The surface covered by this minibinder lies on a bacterial GNAT family N-acetyltransferase. On one side, a helix and the loop after it offer small and hydrophobic side chains, a histidine and exposed backbone. On the other, a turn between two strands presents a phenylalanine, a glycine and a cysteine, with a glutamate nearby.

The target sequence: MNSAAQDPYSTASTQTASSADPKIRPAELDDLKAIIAIYDYAIAHTTATFDTEPRSEESQRTWFNQHGEAYPLLVAQTEDQIVGWAALSPWSDRCSYKTTAEVSIYIEKGHQGRGTGTRLMEALLKAGRQAGLHSAVARIVEGNPASIHLHEKAGFRKGGVMQEAGYKFGCYLDVIIMEKLLDGSRK

The starting binder, 65 residues long: MSYLKLFETPQERELAKAAEKLIRAIQENRGDPELRARNLEELQKVVDALKSPGFEAIYQRLRAQ

Structure prediction before any mutation:
Amino acid sequence: MNSAAQDPYSTASTQTASSADPKIRPAELDDLKAIIAIYDYAIAHTTATFDTEPRSEESQRTWFNQHGEAYPLLVAQTEDQIVGWAALSPWSDRCSYKTTAEVSIYIEKGHQGRGTGTRLMEALLKAGRQAGLHSAVARIVEGNPASIHLHEKAGFRKGGVMQEAGYKFGCYLDVIIMEKLLDGSRK
Amino acid sequence: MSYLKLFETPQERELAKAAEKLIRAIQENRGDPELRARNLEELQKVVDALKSPGFEAIYQRLRAQ
């Protein structure tokens, strides 16, 4: 489920009556349906994820249960609507990577461009530091300058480009690797 | 193909199938400029109707080549 590429830019034209600043909080099981709905839009309509199939309910629940104090999953909520989510997920099942996590962040269509991504990212990285995570990695598909900017603003730097690493919608796509040490270097 | 069931209507699903097929054809027929131009023109119409940011970004990249 992990993709670091987001397209958070919509100029903030949709200011509904309920558009107060979202509350950022840990996700609960009741949020999962909304989280998946946001992700399914990205599967069908964007290159922000290389997933090409909706996940089964069992797979969704398993993914949700991988998160908690050690691997944070947060939601942004306005009144009763989840408008975004962000996660730090295990980078690898190899034990030496246990303090390295991959960033995923997704904003509901129509709520992009309102600073929600920035607030989610800041809260997520704080929760990751508190959880003892040391390194955060993002994979961002080419053609997403808003996501690059969001990560740069959060202190990530570009670490490389995986040329033509993805294939979606009939097209090969480059993946940009961005990295941040959450508590600075320990060398 | 599995992402197709995430579209709300059969019409949107057909547009997505057409877009992907055109994207592949444009890349496979690089040596035929007239066919490429016709396929790009058709892709533009399909992508405009589908209103999916991912397909739009790919169209713009192919057009610039």

All structures and binding effects here were predicted by a model, and experiments might show otherwise. Each step mutated the working design, meaning the best binder found up to that point.

The first step was Ser2Glu + Glu20Arg + Gln27Arg + Arg61Glu. The binder's Ser2 had touched target Glu53, Glu20 had rested on target Phe169, and Gln27 had hydrogen-bonded to the backbone of target Gly170. Arg61 had formed a salt bridge with target Glu142 and a hydrogen bond to the backbone of target Tyr172. By the model, the variant was far less likely to bind, and it had no reliable placement. The new glutamates may have been repelled by Glu53 and Glu142, although no mutation was tested separately.

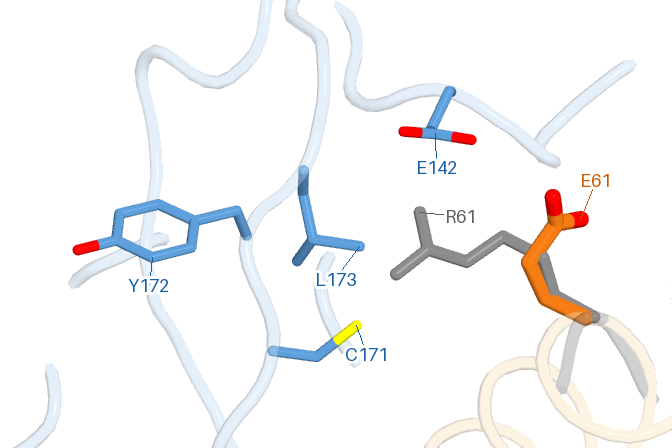
Arg61Glu laid onto the earlier pose near target Glu142, Cys171, Tyr172 and Leu173, with the old side chain gray, the new one orange and target residues blue. The close-ups each come from a single predicted structure, whose polar contacts are dashed; only those that persist from model to model count as bonds in the text.

Pro53Asp changed a residue at the start of the binder's last helix, where it lay against target His45. The predicted chance of binding fell sharply, and the model could not settle on a complex. Proline provides a nonpolar ring and a rigid backbone, and a charged aspartate probably replaced neither.

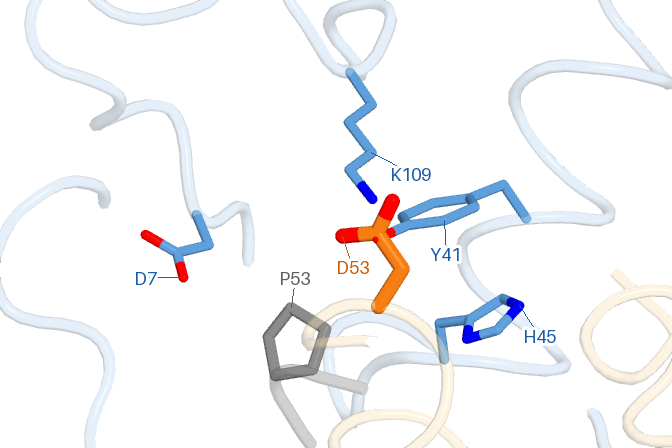
Pro53Asp laid onto the earlier pose, with target Asp7, Tyr41, His45 and Lys109.

Leu6Lys altered a side chain in the binder's first helix that nestled among target Asp40, Ile43, Ala44 and Pro54. This made binding much less likely in the model, which found no dependable pose. Although Asp40 offered an opposite charge, the site is mostly nonpolar, and burying a lysine there was probably costly.

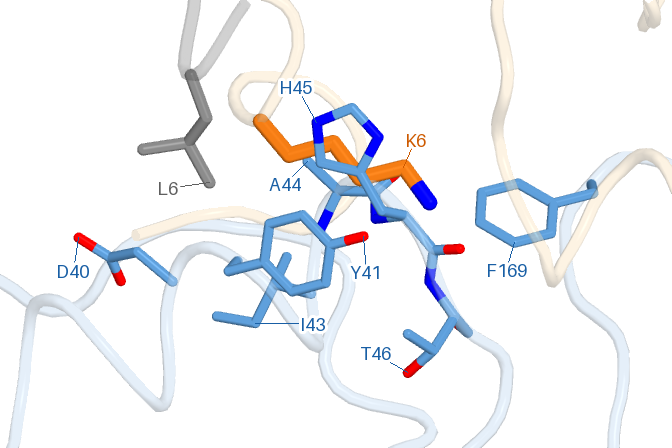
Leu6Lys laid onto the earlier pose, with target Asp40, Ile43, Ala44 and their neighbors.

Next came Lys5Phe + Glu20Asp + Ile23Ala + Gly54Ser. The original residues had met target Pro54, Phe169, Gly170 and His45, respectively, the last through a hydrogen bond between backbones. The model rated the variant far less likely to bind and left its position uncertain. Shorter side chains at 20 and 23 may have loosened the hold on the target's turn, or serine may have crowded the close approach at 54.

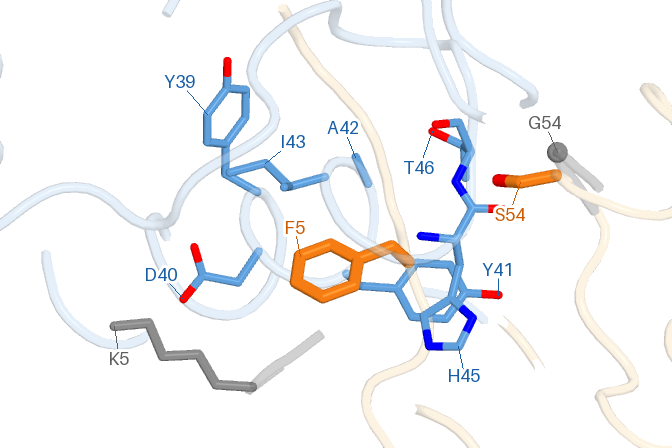
Lys5Phe and Gly54Ser laid onto the earlier pose, with target Tyr39, Asp40, Ile43, His45 and their neighbors.

Phe55Tyr added a hydroxyl to a ring in the binder's last helix that sat against target Phe169. Binding became less likely, by the model. Tyr55 kept that contact, while the binder's Tyr3 left target Ala44, touched target Lys168 and hydrogen-bonded to the Phe169 backbone. The hydroxyl may have suited this nonpolar cluster poorly and shifted its packing.

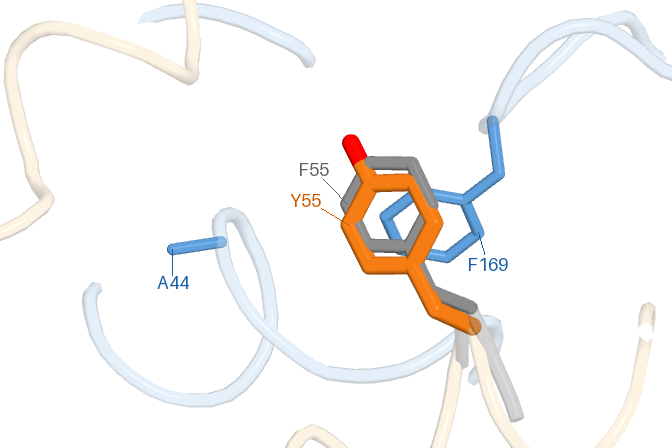
Phe55Tyr beside target Ala44 and Phe169.

Arg61Lys kept the positive charge on the binder residue that had paired with target Glu142 and bonded to the backbone of target Tyr172. The model judged this variant more likely to bind, and it became the working design. Lys61 gave up the backbone bond but retained the salt bridge, and it lay against both Glu142 and target Cys171. The slimmer side chain perhaps fitted better while preserving the charge pair.

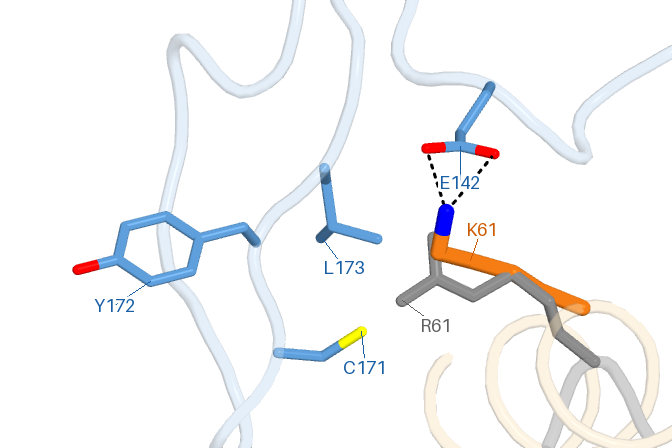
Arg61Lys with target Glu142, Cys171, Tyr172 and Leu173.

In Phe7Met + Ile23Leu, the phenylalanine, in a binder loop, had covered target Ala44 and His45. The isoleucine, in the second helix, had met target Gly170 and Cys171. The pair lowered the predicted likelihood of binding. Met7 reached only His45, and Leu23 merely grazed target Phe169. The binder's Lys61 gained a bond to the target Tyr172 backbone, but Leu6 lost target Ala44, and Glu20 and Arg24 lost Gly170. Both replacements were hydrophobic, so shape was the probable cause.

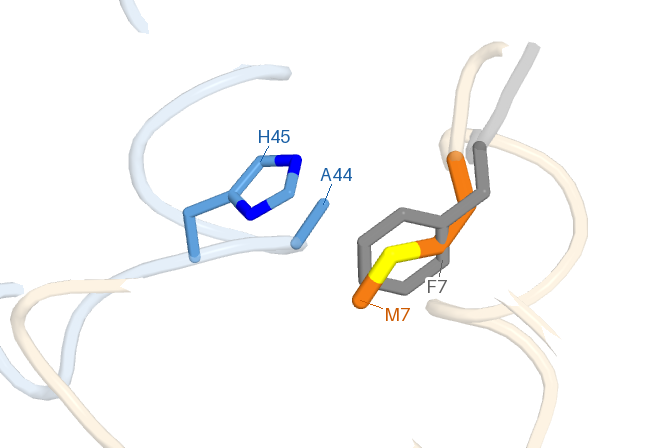
Phe7Met beside target Ala44 and His45.

The following step was Leu6Phe + Phe7Leu + Gln27Leu + Lys51Glu. Leu6 had filled the patch around target Ile43, Phe7 had spanned target Ala44 and His45, Gln27 had bonded to the target Gly170 backbone, and Lys51 had brushed target Tyr41. The result was far less likely to bind, according to the model. Phe6 kept the old contacts and added target Glu53, while Glu51 remained peripheral. Leu7 lost Ala44, Leu27 could not make the hydrogen bond, and the binder's Ile23 and Arg24 came away from Gly170. Weaker contact on both sides of the site may explain the drop.

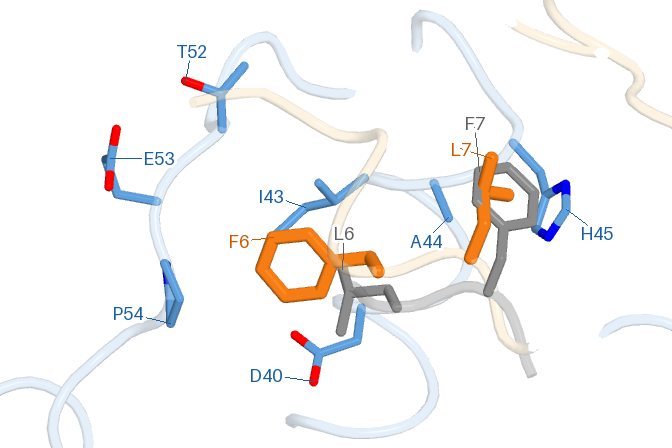
Leu6Phe and Phe7Leu with target Asp40, Ile43, Ala44, His45, Thr52, Glu53 and Pro54.

Phe7Met + Ile23Val + Pro53Ser + Phe55Leu replaced residues that had touched, in order, target Ala44 and His45, Gly170 and Cys171, Tyr9 and His45, and Phe169. Modelled binding became far less likely, with no trustworthy arrangement of the two chains. Removing three rings and shortening the isoleucine presumably stripped away too much fitted surface, though the share of each mutation was unknown.

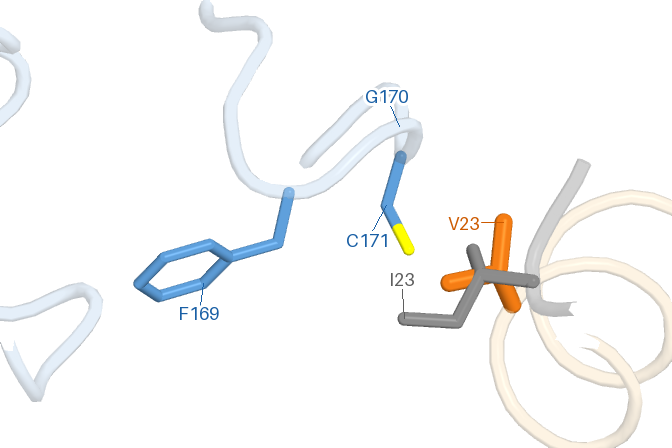
Ile23Val with target Phe169, Gly170 and Cys171.

Met1Gln + Tyr3Trp changed the binder's amino end. Met1 had made no lasting contact, whereas Tyr3 had touched target Ala44 and Phe169 and shared a backbone hydrogen bond with target Thr52. This variant was more likely to bind, by the model, and took over as the working design. Gln1 also had no steady partner. Trp3 kept the backbone bond and Phe169, exchanging Ala44 for side-chain contact with target Ile43 and Thr52, and the binder's Glu20 gained a bond to the target Gly170 backbone. The broader ring probably filled the space better, although it was not tested alone.

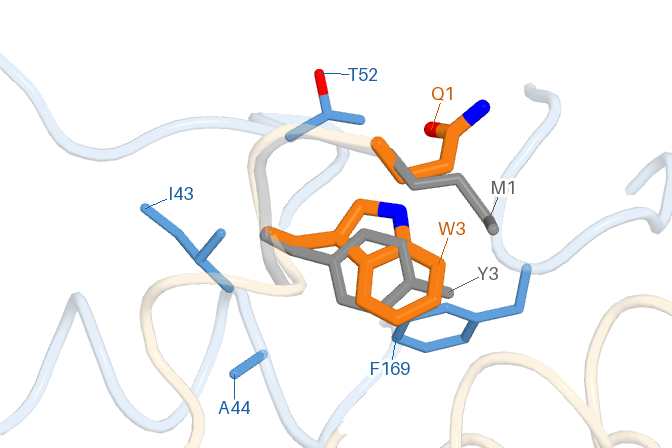
Tyr3Trp and Met1Gln, with target Ile43, Ala44, Thr52 and Phe169.

Trp3Ile + Glu20Tyr + Ser52His + Ile58Asp followed. The binder's Trp3, Glu20 and Ile58 had all bordered target Phe169, with Ile58 also meeting target Cys171, and Ser52 had hydrogen-bonded to target His45. The model found binding much less likely and could not place the variant with confidence. Losing the large ring and putting a charge beside Phe169 were both plausible causes.

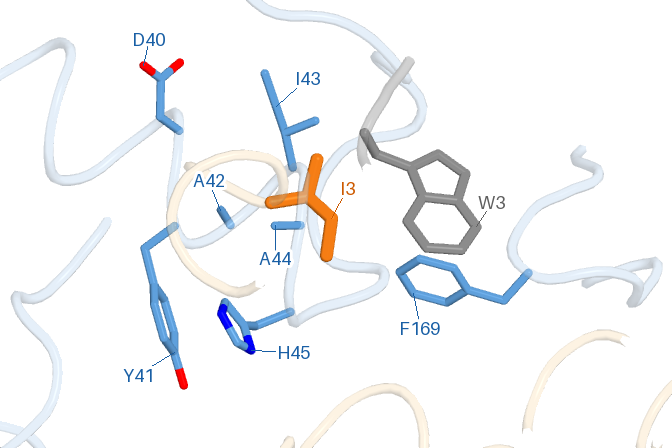
Trp3Ile laid onto the earlier pose, with target Ile43, Ala44, Phe169 and nearby residues.

Phe7Tyr gave a hydroxyl to the binder ring lying over target Ala44 and His45. The predicted likelihood of binding was essentially unchanged, so the working design stayed. Tyr7 kept both contacts and hydrogen-bonded to the Ala44 backbone, while the binder's Lys5 lost target Pro54. The new bond may only have repaid the cost of removing water from the hydroxyl.

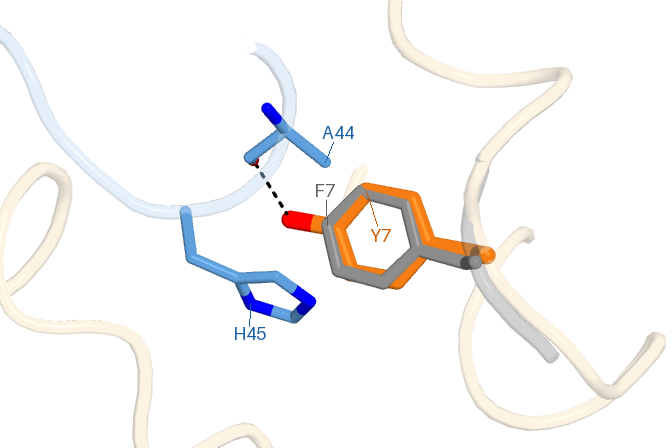
Phe7Tyr beside target Ala44 and His45.

Gly54His put a side chain where the binder's backbone had hydrogen-bonded to that of target His45. By the model, the chance of binding dropped steeply, and no convincing complex emerged. Glycine lets two backbones approach closely, and a histidine ring probably had no room. The earlier variant carrying serine here was consistent with that reading.

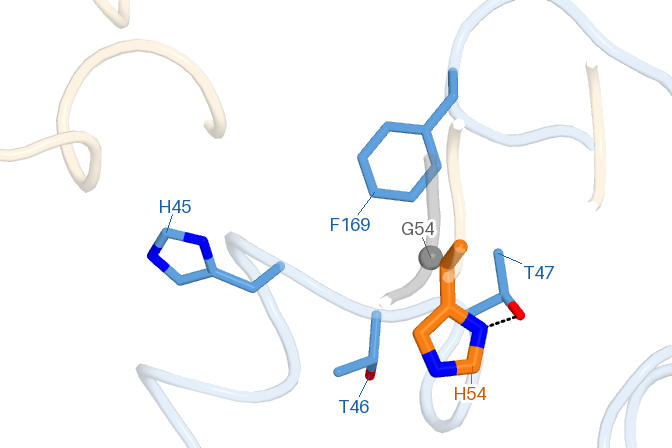
Gly54His laid onto the earlier pose, with target His45, Thr46, Thr47 and Phe169.

Phe7Tyr + Gln60Glu changed the ring over target Ala44 and His45 together with a last-helix residue that had no steady partner. The variant was about as likely to bind as the working design, by the model, and was not kept. Tyr7 behaved as before, and Glu60 made no lasting contact, which may be why its charge mattered little.

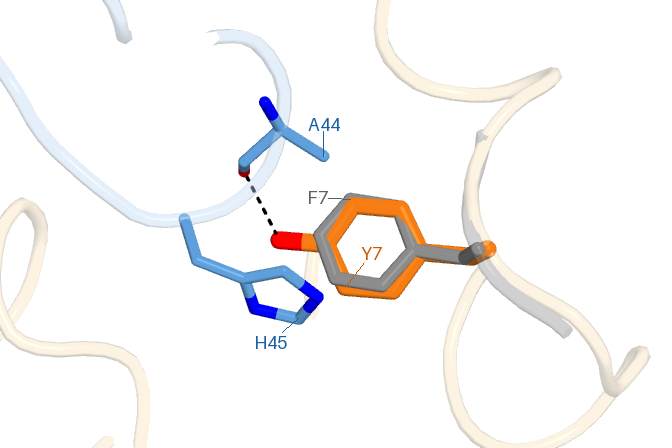
Phe7Tyr, from the double mutant, with target Ala44 and His45.

Phe7Tyr + Glu20Val + Ser52Ala + Gln60Glu combined that pair with mutations at two polar residues. The binder's Glu20 had touched target Phe169 and bonded to the target Gly170 backbone, and Ser52 had bonded to target His45. Predicted binding became more likely, and all four mutations entered the working design. Val20 and Ala52 lost those hydrogen bonds but still lay against Phe169 and His45. Tyr7 again bonded to the target Ala44 backbone, and the binder's Trp3 traded target Ile43 for Ala44. Because Phe7Tyr + Gln60Glu had been neutral, the gain probably involved Val20, Ala52 or both, perhaps because small nonpolar groups are cheaper to bury against rings.

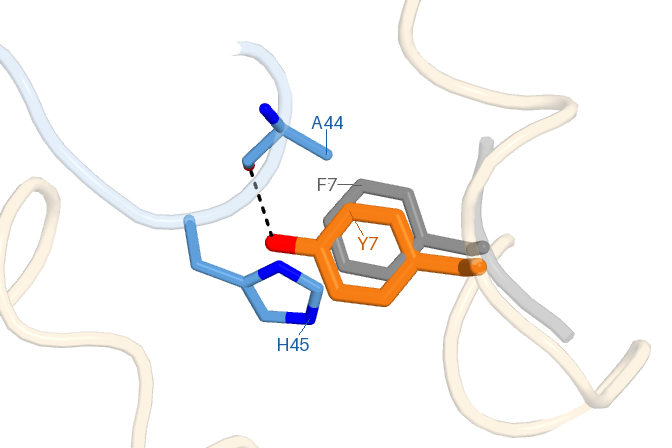
Phe7Tyr, from the quadruple mutant, with target Ala44 and His45.

This was the best design overall, carrying Met1Gln + Tyr3Trp + Phe7Tyr + Glu20Val + Ser52Ala + Gln60Glu + Arg61Lys. The model placed it confidently and rated it far more likely to bind than the starting binder.

The final sequence: QSWLKLYETPQERELAKAAVKLIRAIQENRGDPELRARNLEELQKVVDALKAPGFEAIYEKLRAQ

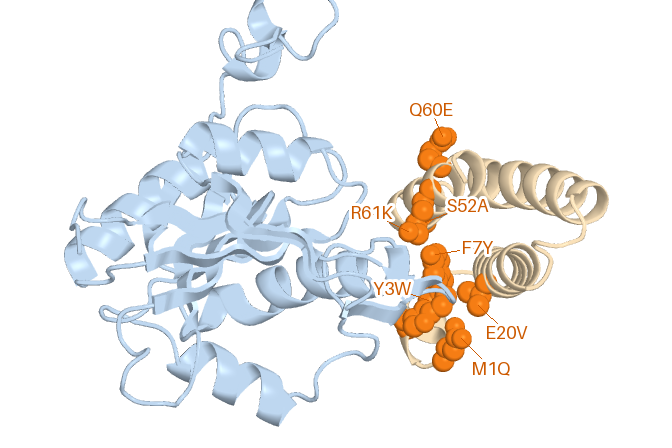
The final complex, with the target pale blue, the binder pale orange and side chains that differ from the start as orange spheres.

For this target, the predictions favor a close, largely nonpolar fit around its Phe169, supplied by tryptophan at binder position 3, valine at 20, phenylalanine at 55 and isoleucine at 58. Along the target's helix they favor leucine at binder position 6 and an aromatic ring at 7 that spans target Ala44 and His45, with the binder's Ala52, Pro53 and Gly54 drawn close to that histidine. At the other edge, they favor isoleucine at 23 against target Gly170 and Cys171, glutamine at 27 to bond with the Gly170 backbone, and lysine at 61 to pair with target Glu142. The evidence is firmest for binder positions 6, 53, 54, 55 and 61, where single mutations changed the outcome. The predictions argue against charge at 6 or 53, bulk at 54, a hydroxyl at 55 and, less certainly, loss of the ring at 3 or 7. An added hydrogen bond did not by itself make modelled binding more likely.